The target was a ferritin/DPS domain-containing protein from Pseudomonadota. Its binding site combined a largely nonpolar helical surface, edged by charged residues, with loops bearing prolines and aromatic side chains. Every structure and binding outcome described here was predicted computationally rather than measured.

Target sequence: MGSAKRFRSAPECYASALAIEHEAARRYREFAELLEDHGDRRTAALLRELAHFQEERVAALLTRSKGLALPQLEAWRYSWIDDAPPDKVAHELVYHLMTPHDALAIALGAERRAAAFFRQVGADAEDAGLARLAAEIVEEDEHQIARIEEAIARVPRPFRYGEDYEAFVMC

Starting sequence of the 85-residue, three-helix minibinder: FTLYDLLAEIQYVRDSIDGSSLSDADKEEFKRDLERLRRAVERMIAALEETGDEEEEERAEEFKYNILREIYVIILEAAWALKFQ

Co-folded model of the target and the binder:
């Protein structure tokens, strides 16, 4: 990886990290509430713990970025989730149909992308404080990844149309 | 909504991914999943045209919501990937 360098300024890194951690915290709490309502207490508890860690990271990032002029990130991609469904009622119903596996898979992908991002931040950091923070986040993300992988192994995998052809045909 | 509405939604999400700032690798990954869903929807349409009895219609209803769920999982994953661009 890295035959071509991509430099981000420290303000850009902090802005991206804040956006990532804020969205993670919000989503994990929403998933935890939905799974609790479905009786999936173990998965809900894990997601609440993840949300808590993300909230603490937001506080640390705000402290470390104090006095920097942080750029505003483009937000159009976040809002199209609400604008994409064929029907807003169907969107709400599908959100409530989310399985523990779906929630954990999304969280796993998010944590893996965050770990990769912060590895690159740490590798490129000109600021020792940013490099140290990035390393701490990577270590925690790797721990969370392992916890999520263990949790996924214990929940039912949903049927995936198109990959389970024989199961689909036999249904 | 109908199975044809799902095809339209899949195309809309695919076009949005193509127009985004996602990496080529991420675009290819998400489009592969969307193509899998598109083919599954077309197969269900074909099955309903061939039989269309009460049992098949009940199966199609459950199918529609499961496809929509998979579409929204893809949307959520793509939104996350965009934060890293």
């Amino acid at each position: 990886m890295g035959s071509a360098k991509r430099f981000r300024s420290a303000p850009e890194c902090y802005a991206s990290a804040l956006a990532i951690e804020h969205e993670a915290a919000r989503r994990y709490r929403e998933f935890a509430e939905l799974l609790e309502d479905h009786g999936d207490r173990r998965t809900a508890a894990l997601l609440r713990e993840l949300a808590h860690f993300q909230e603490e990271r937001v506080a640390a990032l705000l402290t470390r970025s104090k006095g920097l002029a942080l750029p505003q990130l483009e937000a159009w991609r976040y809002s199209w989730i609400d604008d994409a469904p064929p029907d807003k009622v169907a969107h709400e119903l599908v959100y409530h149909l989310m399985t523990p596996h779906d929630a954990l898979a999304i969280a796993l992908g998010a944590e893996r992308r965050a770990a990769a991002f912060f590895r690159q931040v740490g590798a490129d950091a000109e600021d020792a404080g940013l490099a140290r923070l990035a390393a701490e986040i990577v270590e925690e993300d790797e721990h969370q990844i392992a916890r999520i992988e263990e949790a996924i192994a214990r929940v039912p995998r949903p049927f995936r149309y198109g990959e389970d052809y024989e199961a689909f045909v036999m249904c | 909504f109908t199975l044809y509405d799902l095809l339209a939604e899949i195309q809309y999400v695919r076009d949005s991914i193509d127009g985004s700032s996602l990496s080529d690798a991420d675009k290819e990954e998400f489009k592969r999943d969307l193509e899998r869903l598109r083919r599954a929807v077309e197969r269900m349409i074909a099955a309903l045209e061939e039989t269309g009895d009460e049992e098949e219609e009940e199966r199609a209803e459950e199918f529609k919501y499961n496809i929509l769920r998979e579409i929204y999982v893809i949307i959520l994953e793509a939104a996350w990937a965009l934060k890293f661009q």

The binder's third helix supplied most of the starting interface, reaching from target Tyr161 at one end to target Ile20 and Phe117 at the other.

## Variant 1: positions 9, 70 and 84

With p.Glu9Arg, p.Glu70Asp and p.Phe84Asp in the binder, predicted binding weakened greatly, and the starting design remained the parent sequence. No reliable complex was obtained. Previously, Glu9 had rested on target Pro85 and Pro86, Glu70 had hydrogen-bonded to the backbone of target Tyr161, and Phe84 had nestled among target Ile20, Arg113, Ala114 and Phe117. A carboxylate probably suited that last, mostly nonpolar patch poorly, although its effect was not isolated.

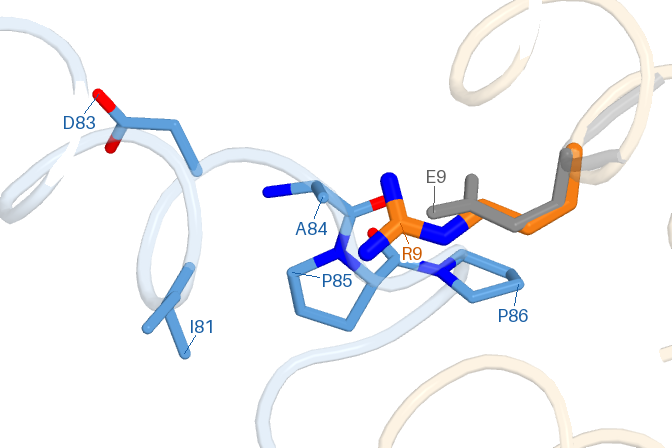
The p.Glu9Arg replacement laid onto the parent pose, with the old side chain gray, the new one orange, and target residues including Pro85 and Pro86 blue. Each close-up shows one of several predicted models, with close polar atoms joined by dashes; the text follows the consensus of the predictions, so the two can differ.

## Variant 2: position 9

In this binder, p.Glu9Tyr boosted predicted binding and was carried forward. The tyrosine, in the first helix, kept the contacts with target Pro85 and Pro86 and also reached Ala84. Aromatic rings stack well against proline, which plausibly explained the gain.

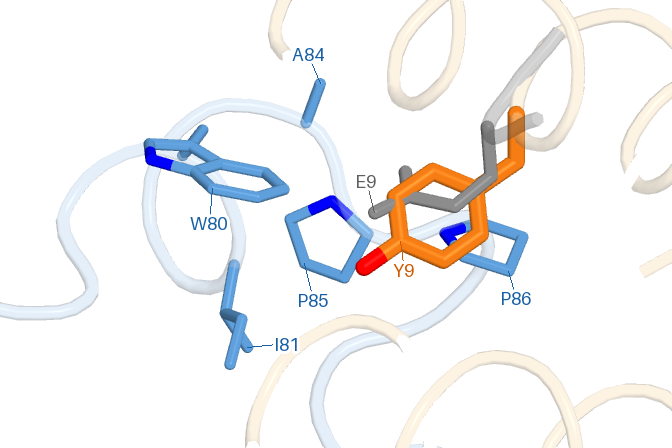
The p.Glu9Tyr replacement beside target Ala84, Pro85 and Pro86.

## Variant 3: position 36

When p.Arg36Leu was introduced into the parent sequence, modelled binding held steady, and the replacement was not kept. In the second helix, arginine had contacted target Tyr161, Gly162 and Glu163, hydrogen-bonding to the Tyr161 backbone, whereas leucine touched only Gly162. Relief of repulsion from target Arg160 may have offset these losses.

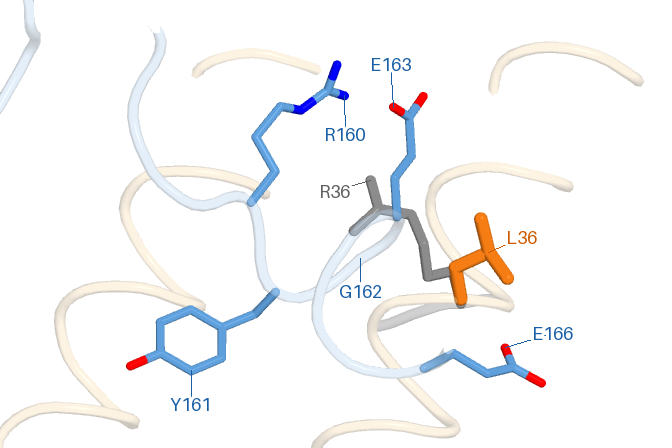
The p.Arg36Leu replacement near target Arg160, Tyr161, Gly162 and Glu163.

## Variant 4: positions 21, 66 and 80

The binder was modified through p.Ser21Pro, p.Asn66Asp and p.Trp80Asn, and its predicted affinity rose, so all three entered the parent sequence. Loop residue Pro21 met target Tyr78, where serine had lacked a stable partner. In the third helix, Asp66 added a hydrogen bond to the existing packing against target Tyr161, while Asn80 kept tryptophan's contact with target Ala110 but gave up Glu23 and Ala24. Binder Lys83 also gained a salt bridge to target Glu23. No single replacement could be credited.

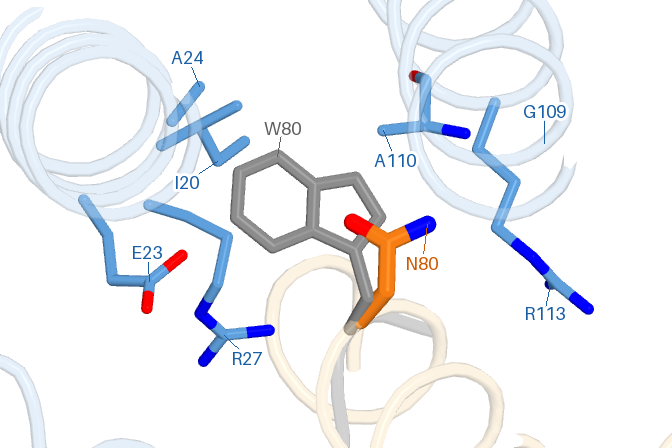
The p.Trp80Asn replacement near target Glu23, Ala24 and Ala110.

## Variant 5: position 84

With p.Phe84Asn, predicted binding weakened sharply, and the variant was discarded. Without the ring that had joined the end of the third helix to target Ile20, Arg113, Ala114 and Phe117, the binder could not be placed with confidence. This single replacement suggested that Phe84 was a hydrophobic anchor for which a small amide could not substitute.

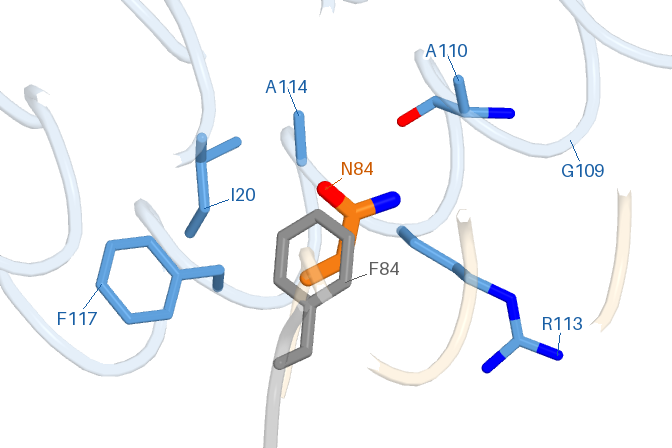
The p.Phe84Asn replacement laid onto the parent pose, among target Ile20, Arg113, Ala114 and Phe117.

## Variant 6: position 70

In this binder, p.Glu70Gln boosted computed binding and joined the parent sequence. Glutamate, in the third helix, had lain against target Arg160 and hydrogen-bonded to the Tyr161 backbone. Glutamine instead bonded to the backbone of target Phe159 and packed against Tyr161. A neutral amide can both donate and accept hydrogen bonds and is less costly to bury, which may have suited this loop.

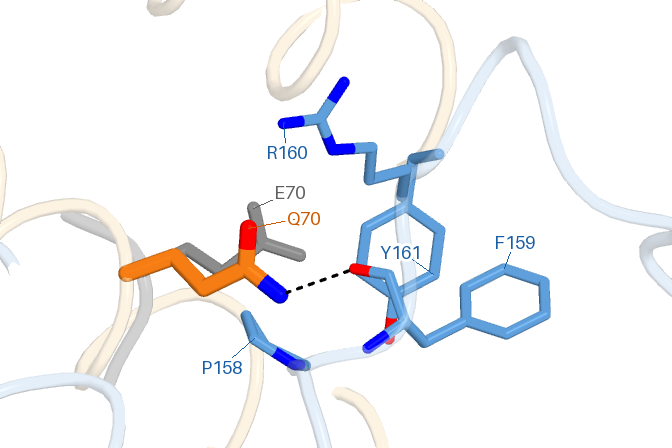
The p.Glu70Gln replacement beside target Phe159, Arg160 and Tyr161.

## Variant 7: position 36

When p.Arg36Leu was introduced into the updated parent sequence, predicted binding declined, and arginine stayed. Leucine exchanged arginine's contact with target Tyr161 for one with Gly162. Since the same replacement had been neutral earlier, its cost apparently depended on context, perhaps on the changes at binder positions 66 and 70, which faced the same loop.

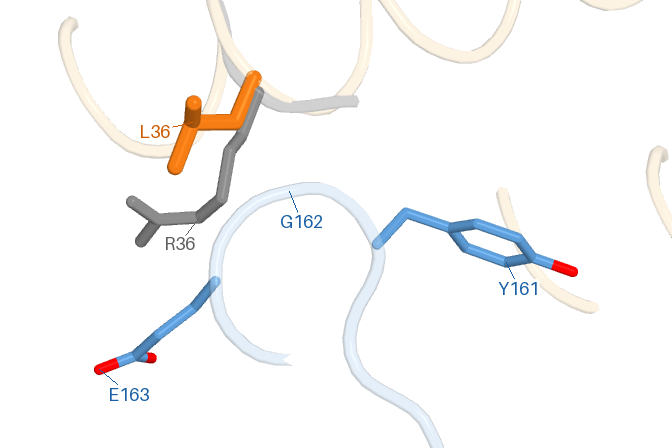
The p.Arg36Leu replacement near target Tyr161, Gly162 and Glu163.

## Variant 8: position 79

The binder was modified through p.Ala79Leu, and its expected affinity held steady, leaving the parent sequence unchanged. Leucine reached from the third helix to target Tyr78 and Ile81, whereas alanine had made no lasting contact. The added packing brought no evident benefit.

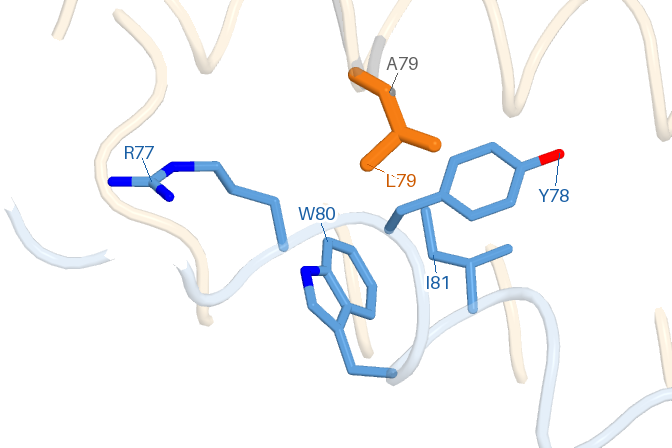
The p.Ala79Leu replacement beside target Tyr78 and Ile81.

## Variant 9: position 47

With p.Ala47Glu, modelled binding weakened, and alanine was retained. This second-helix residue had only grazed target Phe168, and glutamate found no stable partner. The contacts did not explain the decline, although a charge near an aromatic surface may have been unfavorable.

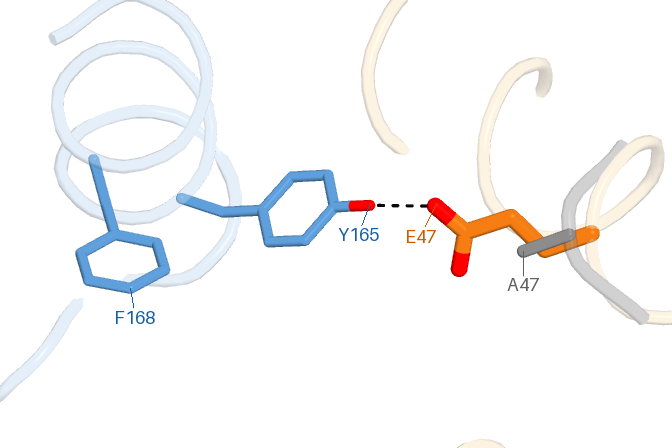
The p.Ala47Glu replacement near target Tyr165 and Phe168.

## Variant 10: position 62

In this binder, p.Glu62Ala did not appreciably alter predicted binding and was not adopted. Neither side chain engaged the target consistently, suggesting that this third-helix position contributed little directly.

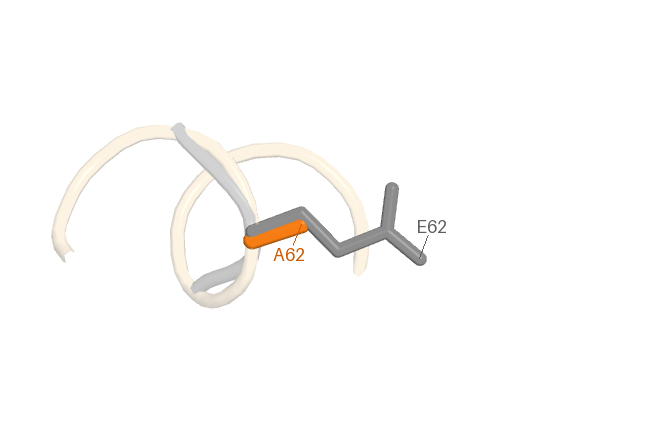
The p.Glu62Ala replacement, with no target residue close enough to be drawn.

## Variant 11: position 70

When p.Gln70Phe was introduced into the parent sequence, computed binding declined steeply, and glutamine stayed. The ring settled against target Tyr165, forfeiting the hydrogen bond to the Phe159 backbone and the packing against Tyr161. Binder Ala40 and Ile67 also lost touch with target Tyr161, so the bulkier side chain had probably displaced the loop.

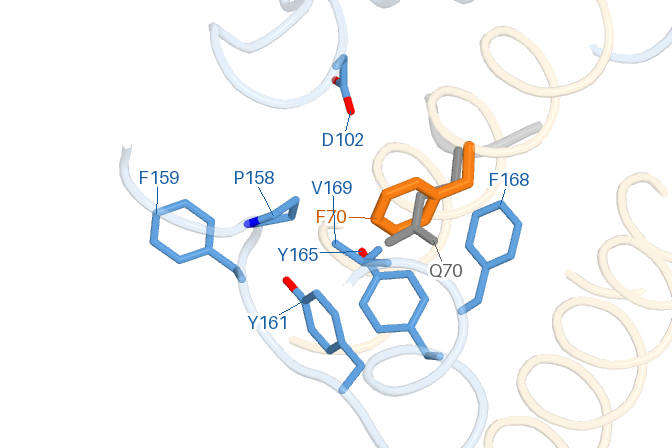
The p.Gln70Phe replacement among target Phe159, Tyr161 and Tyr165.

## Variant 12: position 1

The binder was modified through p.Phe1Ile, and its predicted affinity held steady, so the parent sequence stood. The N-terminal phenylalanine had touched target Pro86 and Ala90, while isoleucine kept only Pro86. Either hydrophobic side chain seemed adequate at this edge.

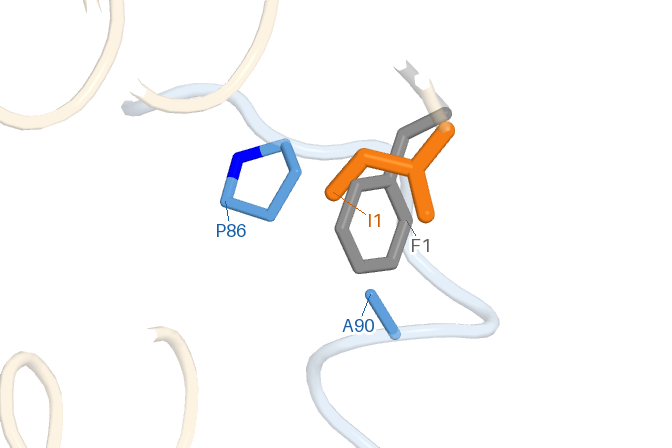
The p.Phe1Ile replacement beside target Pro86 and Ala90.

## Variant 13: position 69

With p.Arg69Ala, predicted binding weakened greatly, and the variant was set aside. From the third helix, arginine had lain along target Val94 and Leu97 and formed a salt bridge with Asp102. Alanine lost the bridge and merely brushed the nonpolar pair. Both the length and the charge of arginine probably mattered.

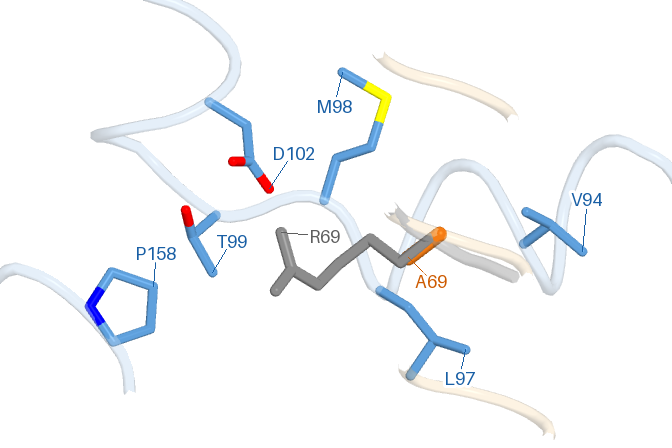
The p.Arg69Ala replacement near target Val94, Leu97 and Asp102.

## Variant 14: position 37

In this binder, p.Leu37Glu reduced modelled binding and was not kept. Leucine, in the second helix, had made only glancing contact with target Tyr161, whereas glutamate formed a salt bridge with target Arg160. However, target Tyr161 lost its hydrogen bond to binder Asp66 and its packing with binder Ala40 and Ile67, and engaged binder Glu62. The new charge pair may have drawn the loop into a poorer arrangement.

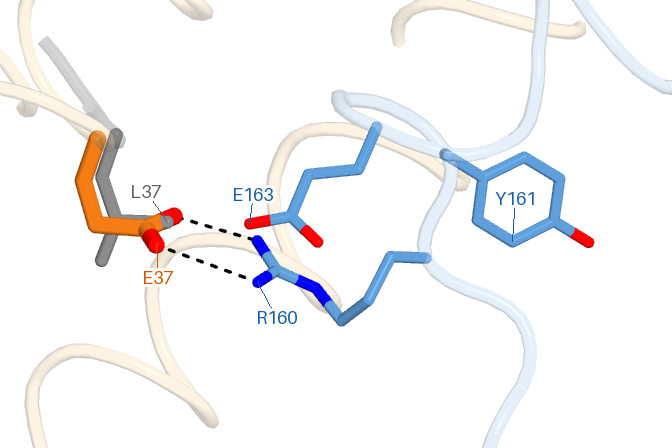
The p.Leu37Glu replacement near target Arg160, Tyr161 and Glu163.

## Variant 15: position 65

When p.Tyr65Leu was introduced into the parent sequence, predicted binding held steady, and tyrosine was retained. The contact made by this third-helix position shifted from target Leu93 to Leu97, apparently an even exchange of hydrophobic packing.

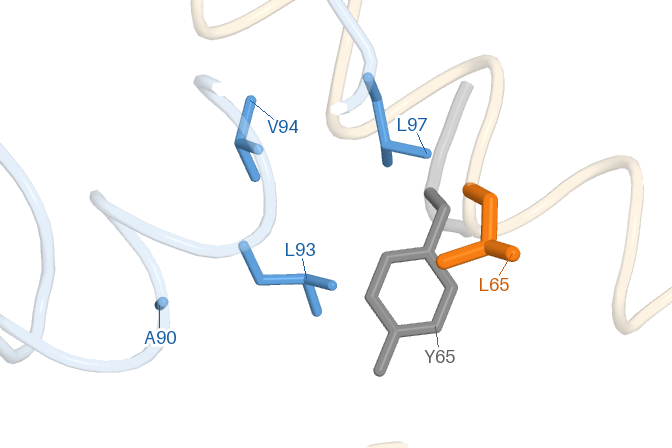
The p.Tyr65Leu replacement beside target Leu93 and Leu97.

## Variant 16: positions 67, 82 and 84

The binder was modified through p.Ile67Arg, p.Leu82Glu and p.Phe84Val, and its expected affinity fell drastically, so none was kept. No dependable binding arrangement emerged. In the parent's third helix, Ile67 had packed against target Tyr161, Leu82 had skimmed target Trp80, and Phe84 had covered the patch around target Phe117. Shrinking the anchor was a plausible cause, but either new charge could also have contributed.

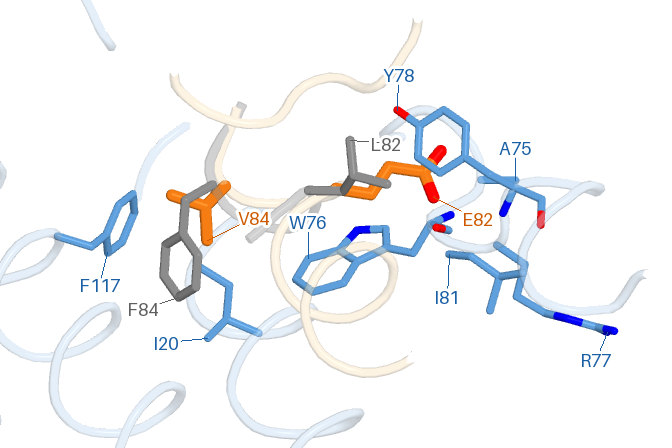
The p.Phe84Val and p.Leu82Glu replacements laid onto the parent pose, near target Ile20, Arg77, Tyr78 and Phe117.

## Variant 17: positions 12, 77 and 80

With p.Tyr12Ser, p.Glu77Leu and p.Asn80Tyr, computed binding weakened severely, and the parent sequence was retained. In the first helix, Ser12 lost tyrosine's contact with target Trp80. In the third, Leu77 pressed against target Ile106, which glutamate had scarcely reached, and Tyr80 added target Ala24 and Ile106 to its Ala110 contact. Lost aromatic packing or crowding may have outweighed these additions, but the effects could not be separated.

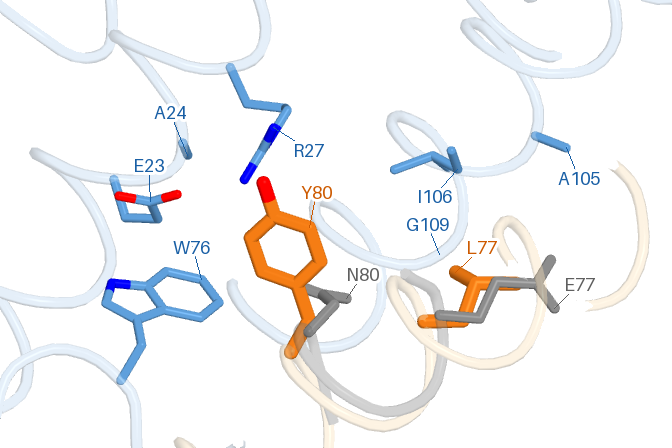
The p.Asn80Tyr and p.Glu77Leu replacements near target Ala24, Arg27 and Ile106.

## Variant 18: positions 16, 43 and 83

In this binder, p.Ser16Asn, p.Arg43Ile and p.Lys83His left predicted binding essentially unaltered and were not adopted. Asn16, in the first helix, preserved the contact with target Trp80. Ile43, in the second, traded a salt bridge to target Glu166 and contact with Val169 for packing against Tyr165. His83, in the third, still touched target Glu23 but lost the salt bridge. Both bridges seemed dispensable, although compensation among the replacements remained possible.

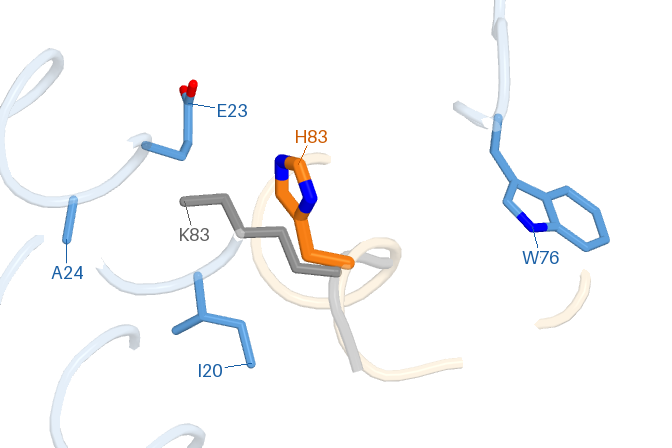
The p.Lys83His replacement beside target Ile20, Glu23 and Ala24.

## The final design and the target's preferences

The best design was variant 6, which carried p.Glu9Tyr, p.Ser21Pro, p.Asn66Asp, p.Glu70Gln and p.Trp80Asn and was predicted to bind far better than the starting design.

Final sequence: FTLYDLLAYIQYVRDSIDGSPLSDADKEEFKRDLERLRRAVERMIAALEETGDEEEEERAEEFKYDILRQIYVIILEAANALKFQ

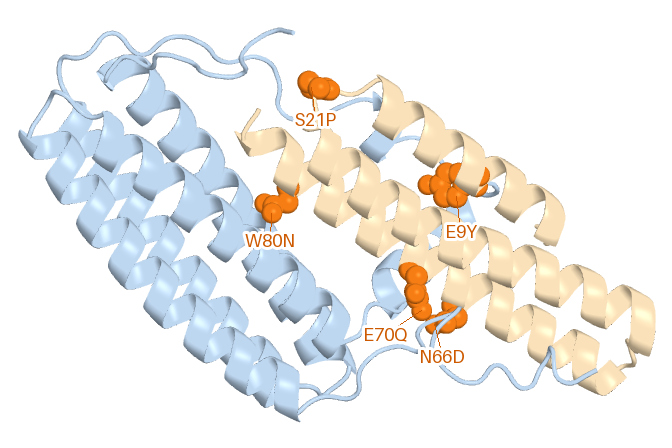
The final complex, with the target pale blue, the binder pale orange and the side chains that differ from the start as orange spheres.

The predictions favored an interface carried by the binder's third helix. They called for a large hydrophobic ring at position 84 against target Ile20 and Phe117, a long, positive side chain at 69 reaching target Asp102, and a neutral amide at 70 bonding to the backbone of target Phe159. They also favored tyrosine at binder position 9 against target Pro85 and Pro86, and apparently an undisturbed setting for target Tyr161 among binder Arg36, Ala40, Asp66 and Ile67. Binder Pro21, Asp66 and Asn80 were supported only as a group, while positions 1, 62, 65 and 79 tolerated the replacements tried.

The predictions disfavored small polar residues at binder position 84, truncation at 69, a bulky ring at 70, glutamate at 37 or 47 and, in the final background, leucine at 36. Extra packing or a new salt bridge did not by itself ensure better modelled binding.